Student: What stands out at this site on the target, a HEAT repeat domain-containing protein from a marine sediment metagenome?

Tutor: A glutamate on a helix, which the starting nanobody's CDR2 loop cradles with backbone and side-chain hydrogen bonds. All structures and effects here are computed predictions, not measurements.

Student: The target sequence is MAENKDVEGLIGVLIHNKNKHIVKRAIFALGEIKDKKAVEPLIEVGLKSGLITIRSAAIRALGDIGSNEAVKPLTMLMNDEKEKLNVREEISEVLGKIASEEVVTSLIAALG

The starting nanobody, numbered sequentially along its chain, is QVQLVESGGGLVQAGGSLRLSCAASRSDIDIRFMGWYRQAPGKQRELVADILRLGTTVYADSVKGRFTIARDNAKNTAYLQMNSLKPEDTAVYYCNARNYSGREIDLWGQGTQVTVSS

In silico complex, binder last:
């Protein structure tokens, strides 16, 4: 609906809203928009959430955005023994997606 | 203990500018969020602006285009440039520094009065 003009608003929701359902919807919208402005707040709030559903949503949104900035934080969480196994498996899939996009980007740069 | 040292408030005519500063008393700690909230008499404290360590910013709608937040990570210091000030901006401005991880840091300044007269 107001996807591209509301990135800052959605980031504000992610950071400041206390309703987990609204926060989760904002995370999905940020992943759909794919604006790199969302990467830092998804890492700092989403991945560090105490709620598994919010962490999982943030992991998927970071995969959809595809920014290399997410690789190190995601790798640290994937190797965290305290993290749930299914979440760590999701991270593995997302890291694979990001790595594939990095390869394509590198090939485009080499050909340009 | 870590404290926030605030400066830069005061009295200014409408249309004028002020710059607020907020420095953490230690530069060797990792502060992920820095920002300002404000509270006018009889009102609830409201967000003015946030900035994350890598430069992501969030602004209240009422200040967009007039206020700019920035930070110097080496000094753990944030700055709020307030341009085109209006009487409605009159409030006590509180600096906040926080992290989500571990809930290790959630610090508030003592507040700085900003008064904008007609």
């Amino acid at each position: 609906m107001a996807e591209n003009k509301d990135v800052e608003g959605l980031i504000g929701v992610l950071i400041h809203n206390k309703n987990k359902h609204i926060v989760k919807r904002a995370i999905f919208a940020l992943g759909e928009i794919k604006d790199k402005k969302a990467v830092e707040p998804l890492i700092e709030v989403g991945l560090k959430s105490g709620l598994i559903t919010i962490r999982s949503a943030a992991i998927r949104a970071l995969g959809d955005i595809g920014s290399n900035e997410a690789v190190k934080p995601l790798t640290m969480l994937m190797n965290d023994e305290k993290e749930k196994l299914n979440v760590r498996e999701e991270i593995s899939e997302v890291l694979g997606k990001i790595a594939s996009e990095e390869v394509v980007t590198s090939l485009i740069a080499a050909l340009g | 203990q870590v404290q926030l040292v605030e400066s830069g408030g005061g009295l200014v005519q409408a249309g004028g500018s002020l710059r607020l500063s907020c420095a953490a008393s230690r530069s060797d700690i990792d502060i992920r969020f820095m920002g300002w909230y404000r509270q006018a008499p009889g009102k609830q404290r409201e967000l003015v602006a946030d900035i994350l360590r890598l430069g992501t910013t969030v602004y209240a709608d009422s200040v967009k285009g007039r206020f700019t937040i920035a930070r110097d990570n080496a000094k753990n210091t944030a700055y709020l440039q307030m341009n085109s000030l209006k009487p409605e901006d009159t409030a006590v401005y509180y600096c906040n520094a926080r992290n989500y991880s571990g809930r290790e840091i959630d610090l508030w300044g003592q507040g700085t009065q900003v008064t904008v007269s007609s």

How do they meet?

Tutor: That glutamate is the target's Glu40. Nearby lie its nonpolar Ile15, Pro41 and Val45, along with His16, Glu44 and Lys48. Each mutant is built on the running best and compared with it.

Student: What happens with Arg32Tyr in CDR1 and Leu52Ser, Gly55Arg and Val58Glu in CDR2?

Tutor: They are predicted to destabilize the complex greatly. Arg32 had a salt bridge to target Glu44, Leu52 lay against Glu40, Pro41 and Glu44, and Val58 met Gly12. Giving up that charge and nonpolar packing may be costly, but the mutant's placement is too uncertain to read new contacts.

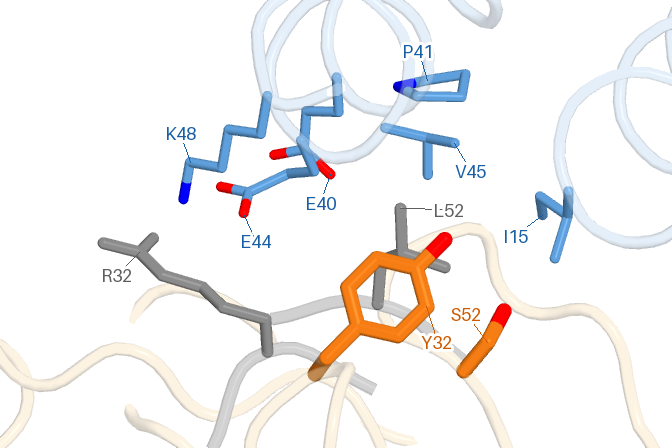
Arg32Tyr and Leu52Ser near target Glu40, Pro41 and Glu44, with old side chains gray, new ones orange and target residues blue. These views use one predicted model apiece and draw its polar contacts as dashes; the discussion ignores those that don't recur across predictions.

Student: What about Phe33Leu in CDR1 with Leu52Phe?

Tutor: This pair is predicted to stabilize the complex and becomes the running best. Leu33 gives up most of Phe33's packing on target Ile15, Glu44 and Val45, while Phe52 adds Ile15 and Val45 to Leu52's contacts. A single ring now spans the patch, plausibly a better fit. Framework Tyr37 also gains a hydrogen bond to target His16.

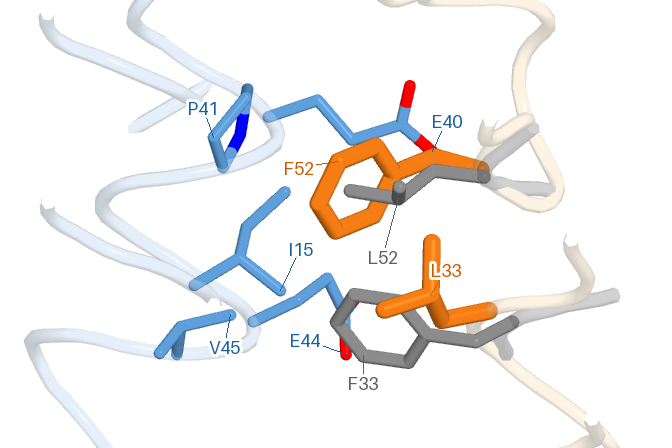
Leu52Phe and Phe33Leu beside target Ile15, Glu40, Pro41, Glu44 and Val45.

Student: And Arg53Ile in CDR2 with Tyr100Phe in CDR3?

Tutor: Together they are predicted to stabilize the complex, and both carry forward. Position 53 bonds to target Glu40 through its backbone, so isoleucine keeps that link. Without the hydroxyl, Phe100 extends its packing from target Val45 to Glu44 and Lys48. Either substitution could be responsible.

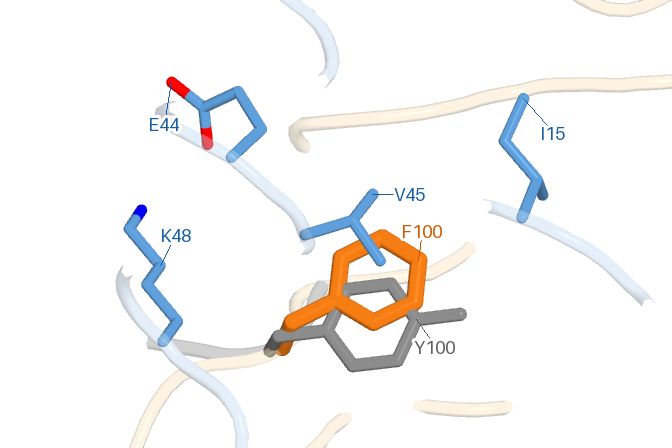
Tyr100Phe with target Ile15, Glu44, Val45 and Lys48.

Student: How do Thr56Asp in CDR2 and Ser101Thr in CDR3 fare?

Tutor: The prediction is a large destabilization. Thr56 packed against target Lys37, Glu40 and Pro41, and its hydroxyl bonded to Glu40. Aspartate replaces that donor with a negative charge, which likely repels the glutamate. Ile53's backbone bond also disappears, although Thr101 sits closer to target Lys48.

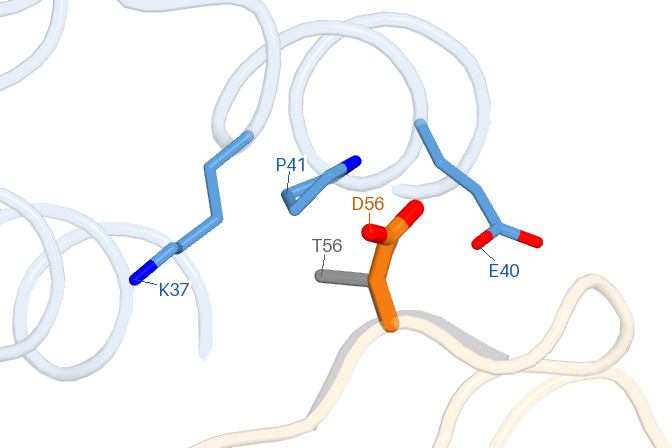
Thr56Asp with target Lys37, Glu40 and Pro41.

Student: What of Leu54Lys in CDR2, with Ser101Ala, Gly102Asp and Arg103Pro in CDR3?

Tutor: A more stable complex is predicted, making this the running best. Lys54 keeps leucine's backbone bond and packing at target Glu40, and its positive charge may suit the acidic surroundings. Ala101 settles against target Lys48, while Phe100 loses Glu44. Positions 102 and 103 make no lasting contact before or after, so the contacts explain little of the gain.

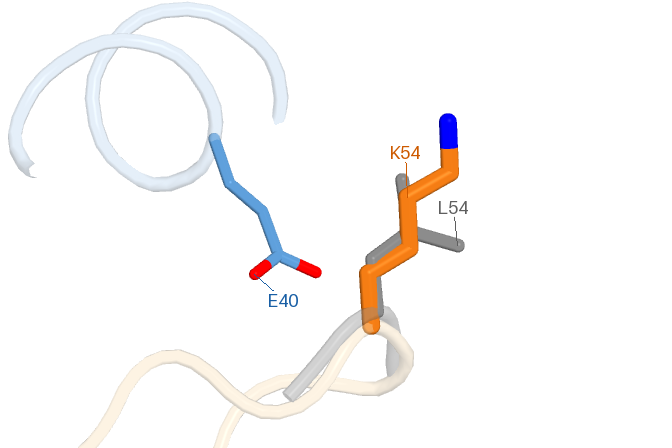
Leu54Lys beside target Glu40.

Student: Suppose we take Ile53His, Thr56Gln, Val58Gln and Phe100Asp?

Tutor: That mutant is predicted to be far less stable. Gln56 preserves threonine's packing but lacks its side-chain bond to target Glu40, and Asp100 only grazes Val45, where the ring had rested. His53 bonds to Glu40, though no longer by its backbone, and Gln58 still meets target Ile11. The lost hydroxyl and ring are plausible causes.

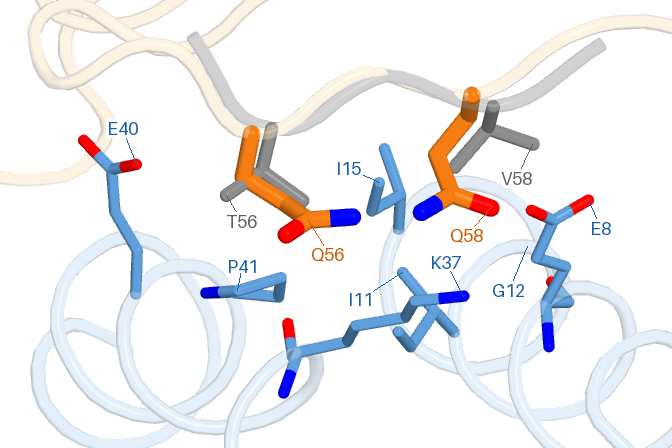
Thr56Gln and Val58Gln near target Ile11, Lys37, Glu40 and Pro41.

Student: What do Phe52Leu, Ile53Arg, Lys54Ser and Asp102Gly do?

Tutor: They strongly destabilize the predicted complex. Leu52 loses contact with target Glu40, the backbone bonds from positions 53 and 54 move to Glu44, and Gly102 just brushes target Gly50. Thr56's bonds to Glu40 and Arg32's salt bridge vanish too. CDR2 appears to have slipped a helical turn, though each substitution restores an earlier residue except Ser54.

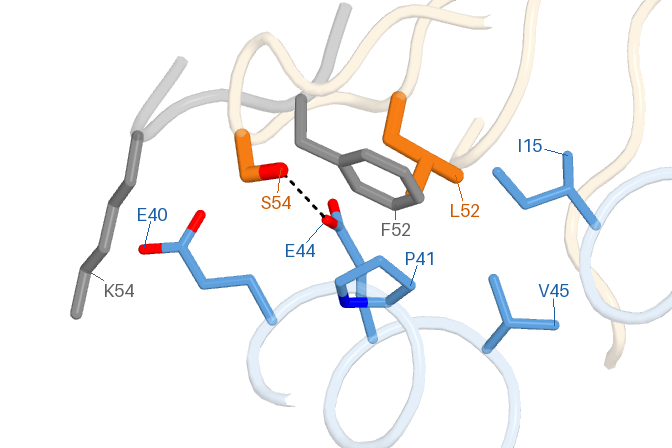
Phe52Leu and Lys54Ser with target Ile15, Glu40, Pro41, Glu44 and Val45.

Student: And Phe52Ile with Arg98His in CDR3?

Tutor: Here the complex is predicted to lose much of its stability. Ile52 keeps target Glu40, Pro41 and Glu44 but falls short of Ile15 and Val45. His98 loses only a faint touch on Ile15, so the missing ring seems the likelier cause.

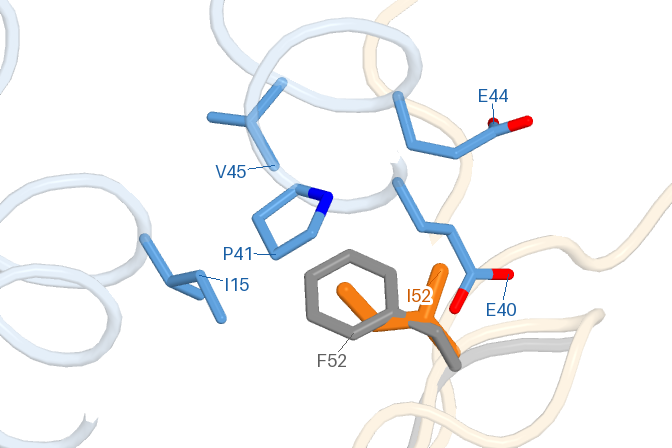
Phe52Ile with target Ile15, Glu40, Pro41, Glu44 and Val45.

Student: How about Leu33Ile, Ile53Arg, Lys54Arg and Phe100Tyr?

Tutor: These are predicted to destabilize the complex, even though Arg54 adds a salt bridge to target Glu69. The backbone bonds to Glu40 persist, Tyr100 still rests on Val45, and Ile33 brushes Val45 instead of Ile15. Thr56 stops packing on Glu40, but the contacts offer no clear cause.

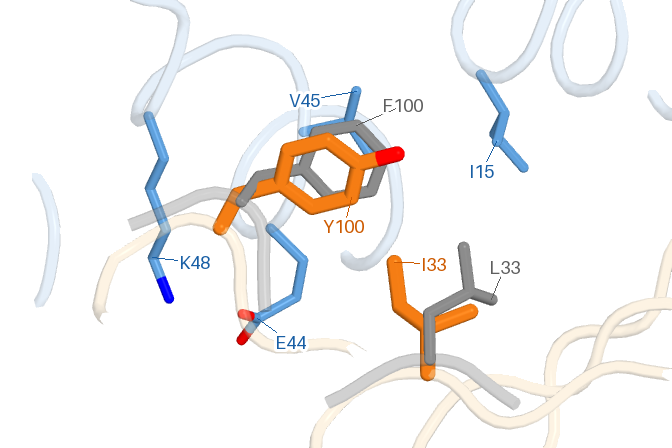
Phe100Tyr and Leu33Ile near target Ile15, Glu44, Val45 and Lys48.

Student: What follows from Phe52Ile, Lys54Leu, Val58Leu and Ala101Tyr?

Tutor: A steep predicted drop in stability. Ile52 again misses target Ile15 and Val45. Leu54 and Tyr101 keep their predecessors' contacts, Leu58 adds target Glu8, and framework Asp61 gains a salt bridge to target Lys5. Those additions at the edge apparently cannot replace the central packing.

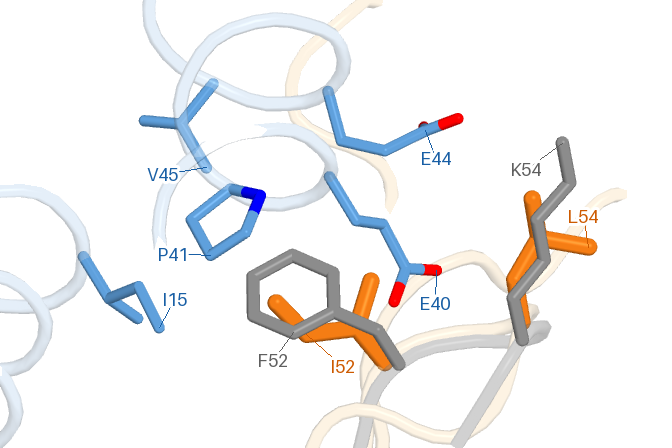
Phe52Ile and Lys54Leu with target Ile15, Glu40, Pro41, Glu44 and Val45.

Student: What about Thr57Tyr in CDR2 with Ala101Trp?

Tutor: Predicted stability is essentially unchanged, so the running best stays. Where alanine met only target Lys48, tryptophan also reaches target Glu44, Leu47, Pro73 and Leu77 and bonds to the backbone of Ile43. Position 57 remains marginal. There is room for bulk at 101, but this pair's extra contacts bring no evident benefit.

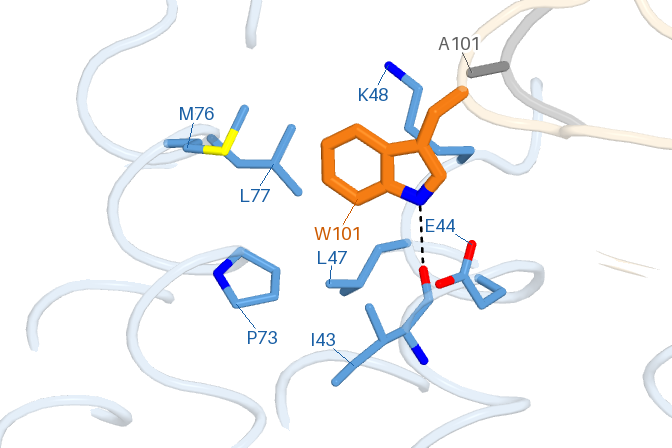
Ala101Trp among target Ile43, Glu44, Leu47, Lys48, Pro73 and Leu77.

Student: And Thr57Pro with Val58Gly?

Tutor: The pair is predicted to destabilize the complex. Glycine has no side chain to cover target Ile11, and Pro57 loses threonine's light contacts. Framework Leu47 and CDR2 Asp50 also let go of target His16. Proline and glycine side by side may distort this strand.

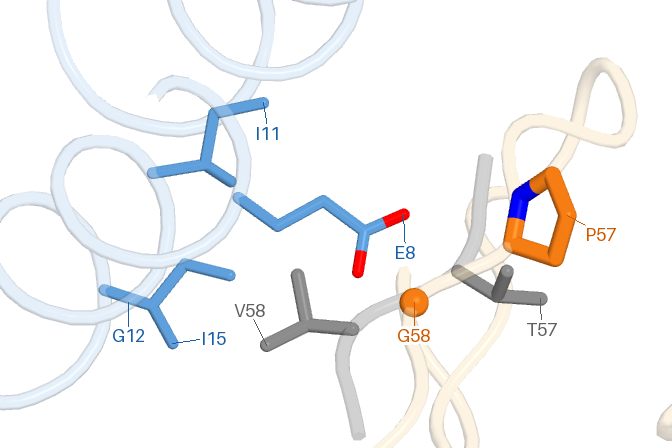
Val58Gly and Thr57Pro near target Glu8, Ile11, Gly12 and Ile15.

Student: How does Leu33Asn with Thr56Gly turn out?

Tutor: It is predicted to destabilize the complex severely. Asn33, like leucine, only skims target Ile15. Gly56 keeps the backbone bond to Glu40 but loses threonine's hydroxyl bond and packing. Ile53's bond to Glu40 and Asp50's to His16 go as well, suggesting that Thr56 helps seat the loop.

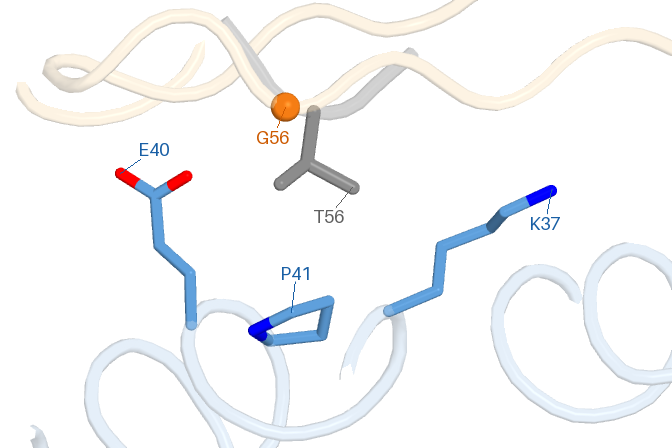
Thr56Gly with target Lys37, Glu40 and Pro41.

Student: What happens with Phe52His and Phe100Tyr?

Tutor: The predicted complex is much less stable, and the nanobody shifts position. His52 retains only target Ile15, Arg32 loses Glu44, and Tyr37's bond to His16 breaks. Tyr100 keeps Val45 and adds a backbone bond to target Gly50. A smaller, polar ring probably suits this patch poorly.

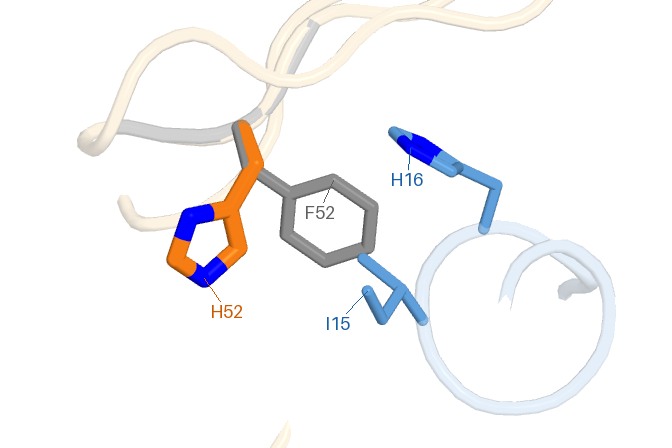
Phe52His near target Ile15 and His16, with the old binder laid onto the new pose.

Student: And Ile53Asn with Arg98Tyr?

Tutor: Again, a large destabilization is predicted. Asn53 keeps the backbone bond to target Glu40, and Tyr98 loses only arginine's slight touch on Ile15, so the contacts don't explain it. Both mutants replacing Arg98 fare badly, which leaves open a role for it after all.

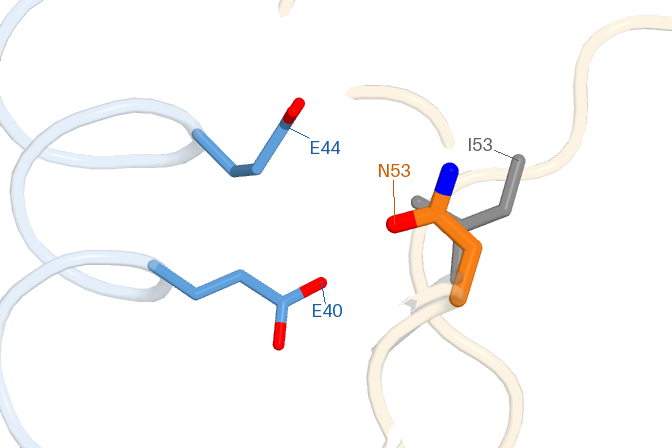
Ile53Asn near target Glu40 and Glu44.

Student: What of Leu33Val, Gly55Leu and Tyr59Ala, with Asn99Leu in CDR3?

Tutor: The set is predicted to destabilize the complex sharply. Position 59, at the end of CDR2, loses its backbone bond to target Glu8, perhaps because tyrosine held the strand in place. Val33 and Leu55 contact the target only weakly, and Leu99 loses a faint touch on Lys48. Phe100 also leaves Val45, and binder Leu47 leaves His16, so the damage is spread out.

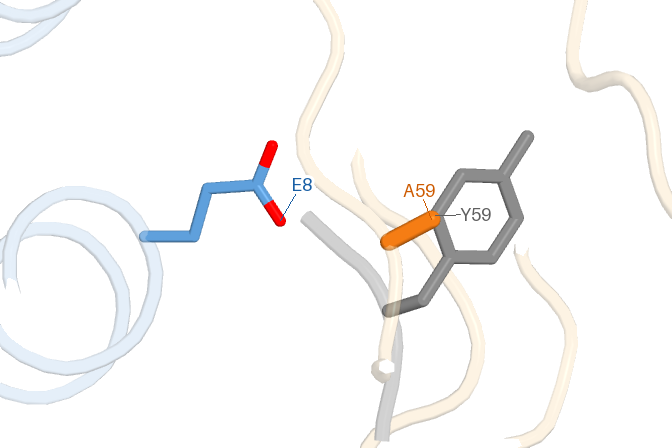
Tyr59Ala beside target Glu8.

Student: How do Thr56Ile and Val58Ala compare?

Tutor: They lower the predicted stability. Isoleucine is branched like threonine and keeps the packing on target Lys37, Glu40 and Pro41, but has no hydroxyl to offer Glu40. Ala58 trades target Ile11 for Glu8. Either loss could matter.

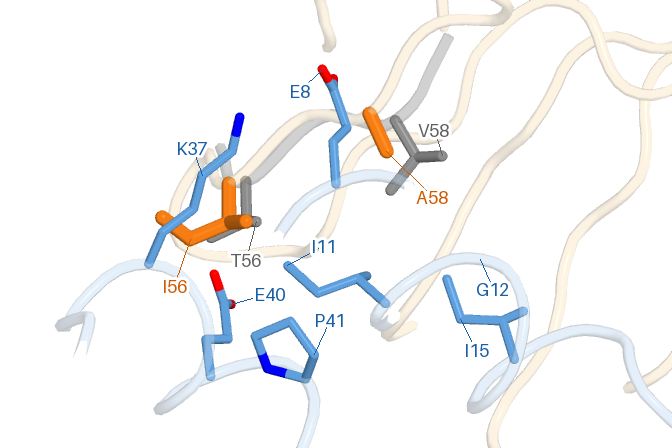
Thr56Ile and Val58Ala near target Glu8, Ile11, Lys37, Glu40 and Pro41.

Student: And Arg32Lys, Phe52Leu, Ile53Val and Tyr59Ser?

Tutor: This mutant is also predicted to destabilize the complex. Lys32 stays against target Glu44 without the salt bridge, and Leu52 reaches only Glu40 and Pro41. Val53 and Ser59 retain their backbone bonds, which points toward positions 32 and 52.

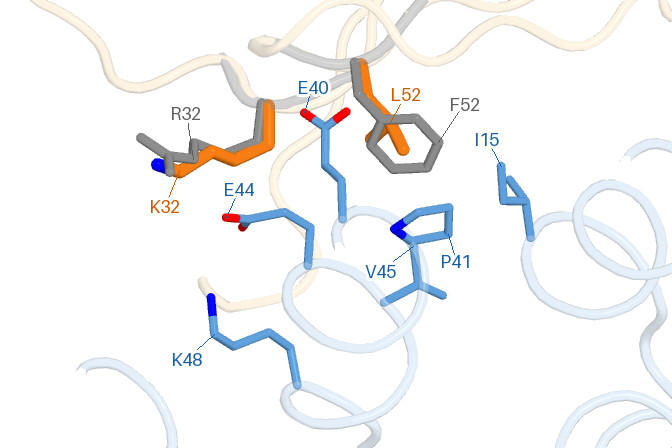
Phe52Leu and Arg32Lys with target Ile15, Glu40, Pro41, Glu44, Val45 and Lys48.

Student: Which design is best overall?

Tutor: The one carrying Phe33Leu, Leu52Phe, Arg53Ile, Leu54Lys, Tyr100Phe, Ser101Ala, Gly102Asp and Arg103Pro. It is predicted to form a far more stable complex than the start, with a confidently modelled interface.

Its sequence is QVQLVESGGGLVQAGGSLRLSCAASRSDIDIRLMGWYRQAPGKQRELVADIFIKGTTVYADSVKGRFTIARDNAKNTAYLQMNSLKPEDTAVYYCNARNFADPEIDLWGQGTQVTVSS

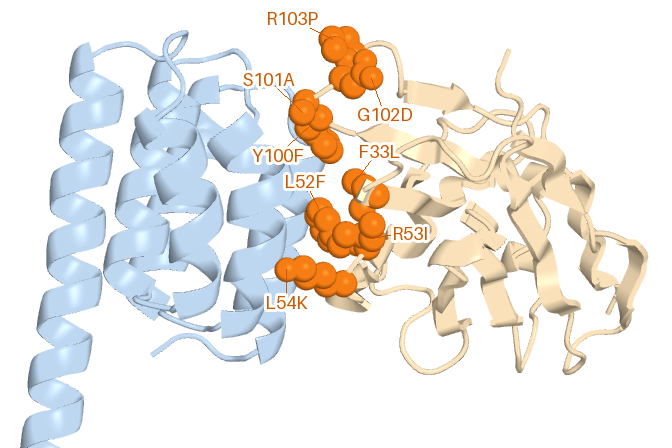
The whole final complex, with the target pale blue, the binder pale orange and side chains differing from the start as orange spheres.

Student: So what does this target want from a binder?

Tutor: The predictions favor a CDR2 that grips target Glu40 through the backbone at 53, 54 and 56 and through Thr56's hydroxyl. They favor a large nonpolar ring at 52, spanning target Ile15, Pro41 and Val45, paired with leucine at 33. Around that core, binder Arg32 pairs with target Glu44, Phe100 covers Val45 and Val58 covers Ile11. Binder Tyr37, Leu47 and Asp50 hold target His16, while Tyr59 and Lys64 engage Glu8.

They disfavor smaller or polar residues at 52, losing the hydroxyl at 56, and negative charge at 56 or 100. Added bulk or salt bridges at the edges show no clear benefit. Because substitutions always come in groups, each single-position preference remains an inference.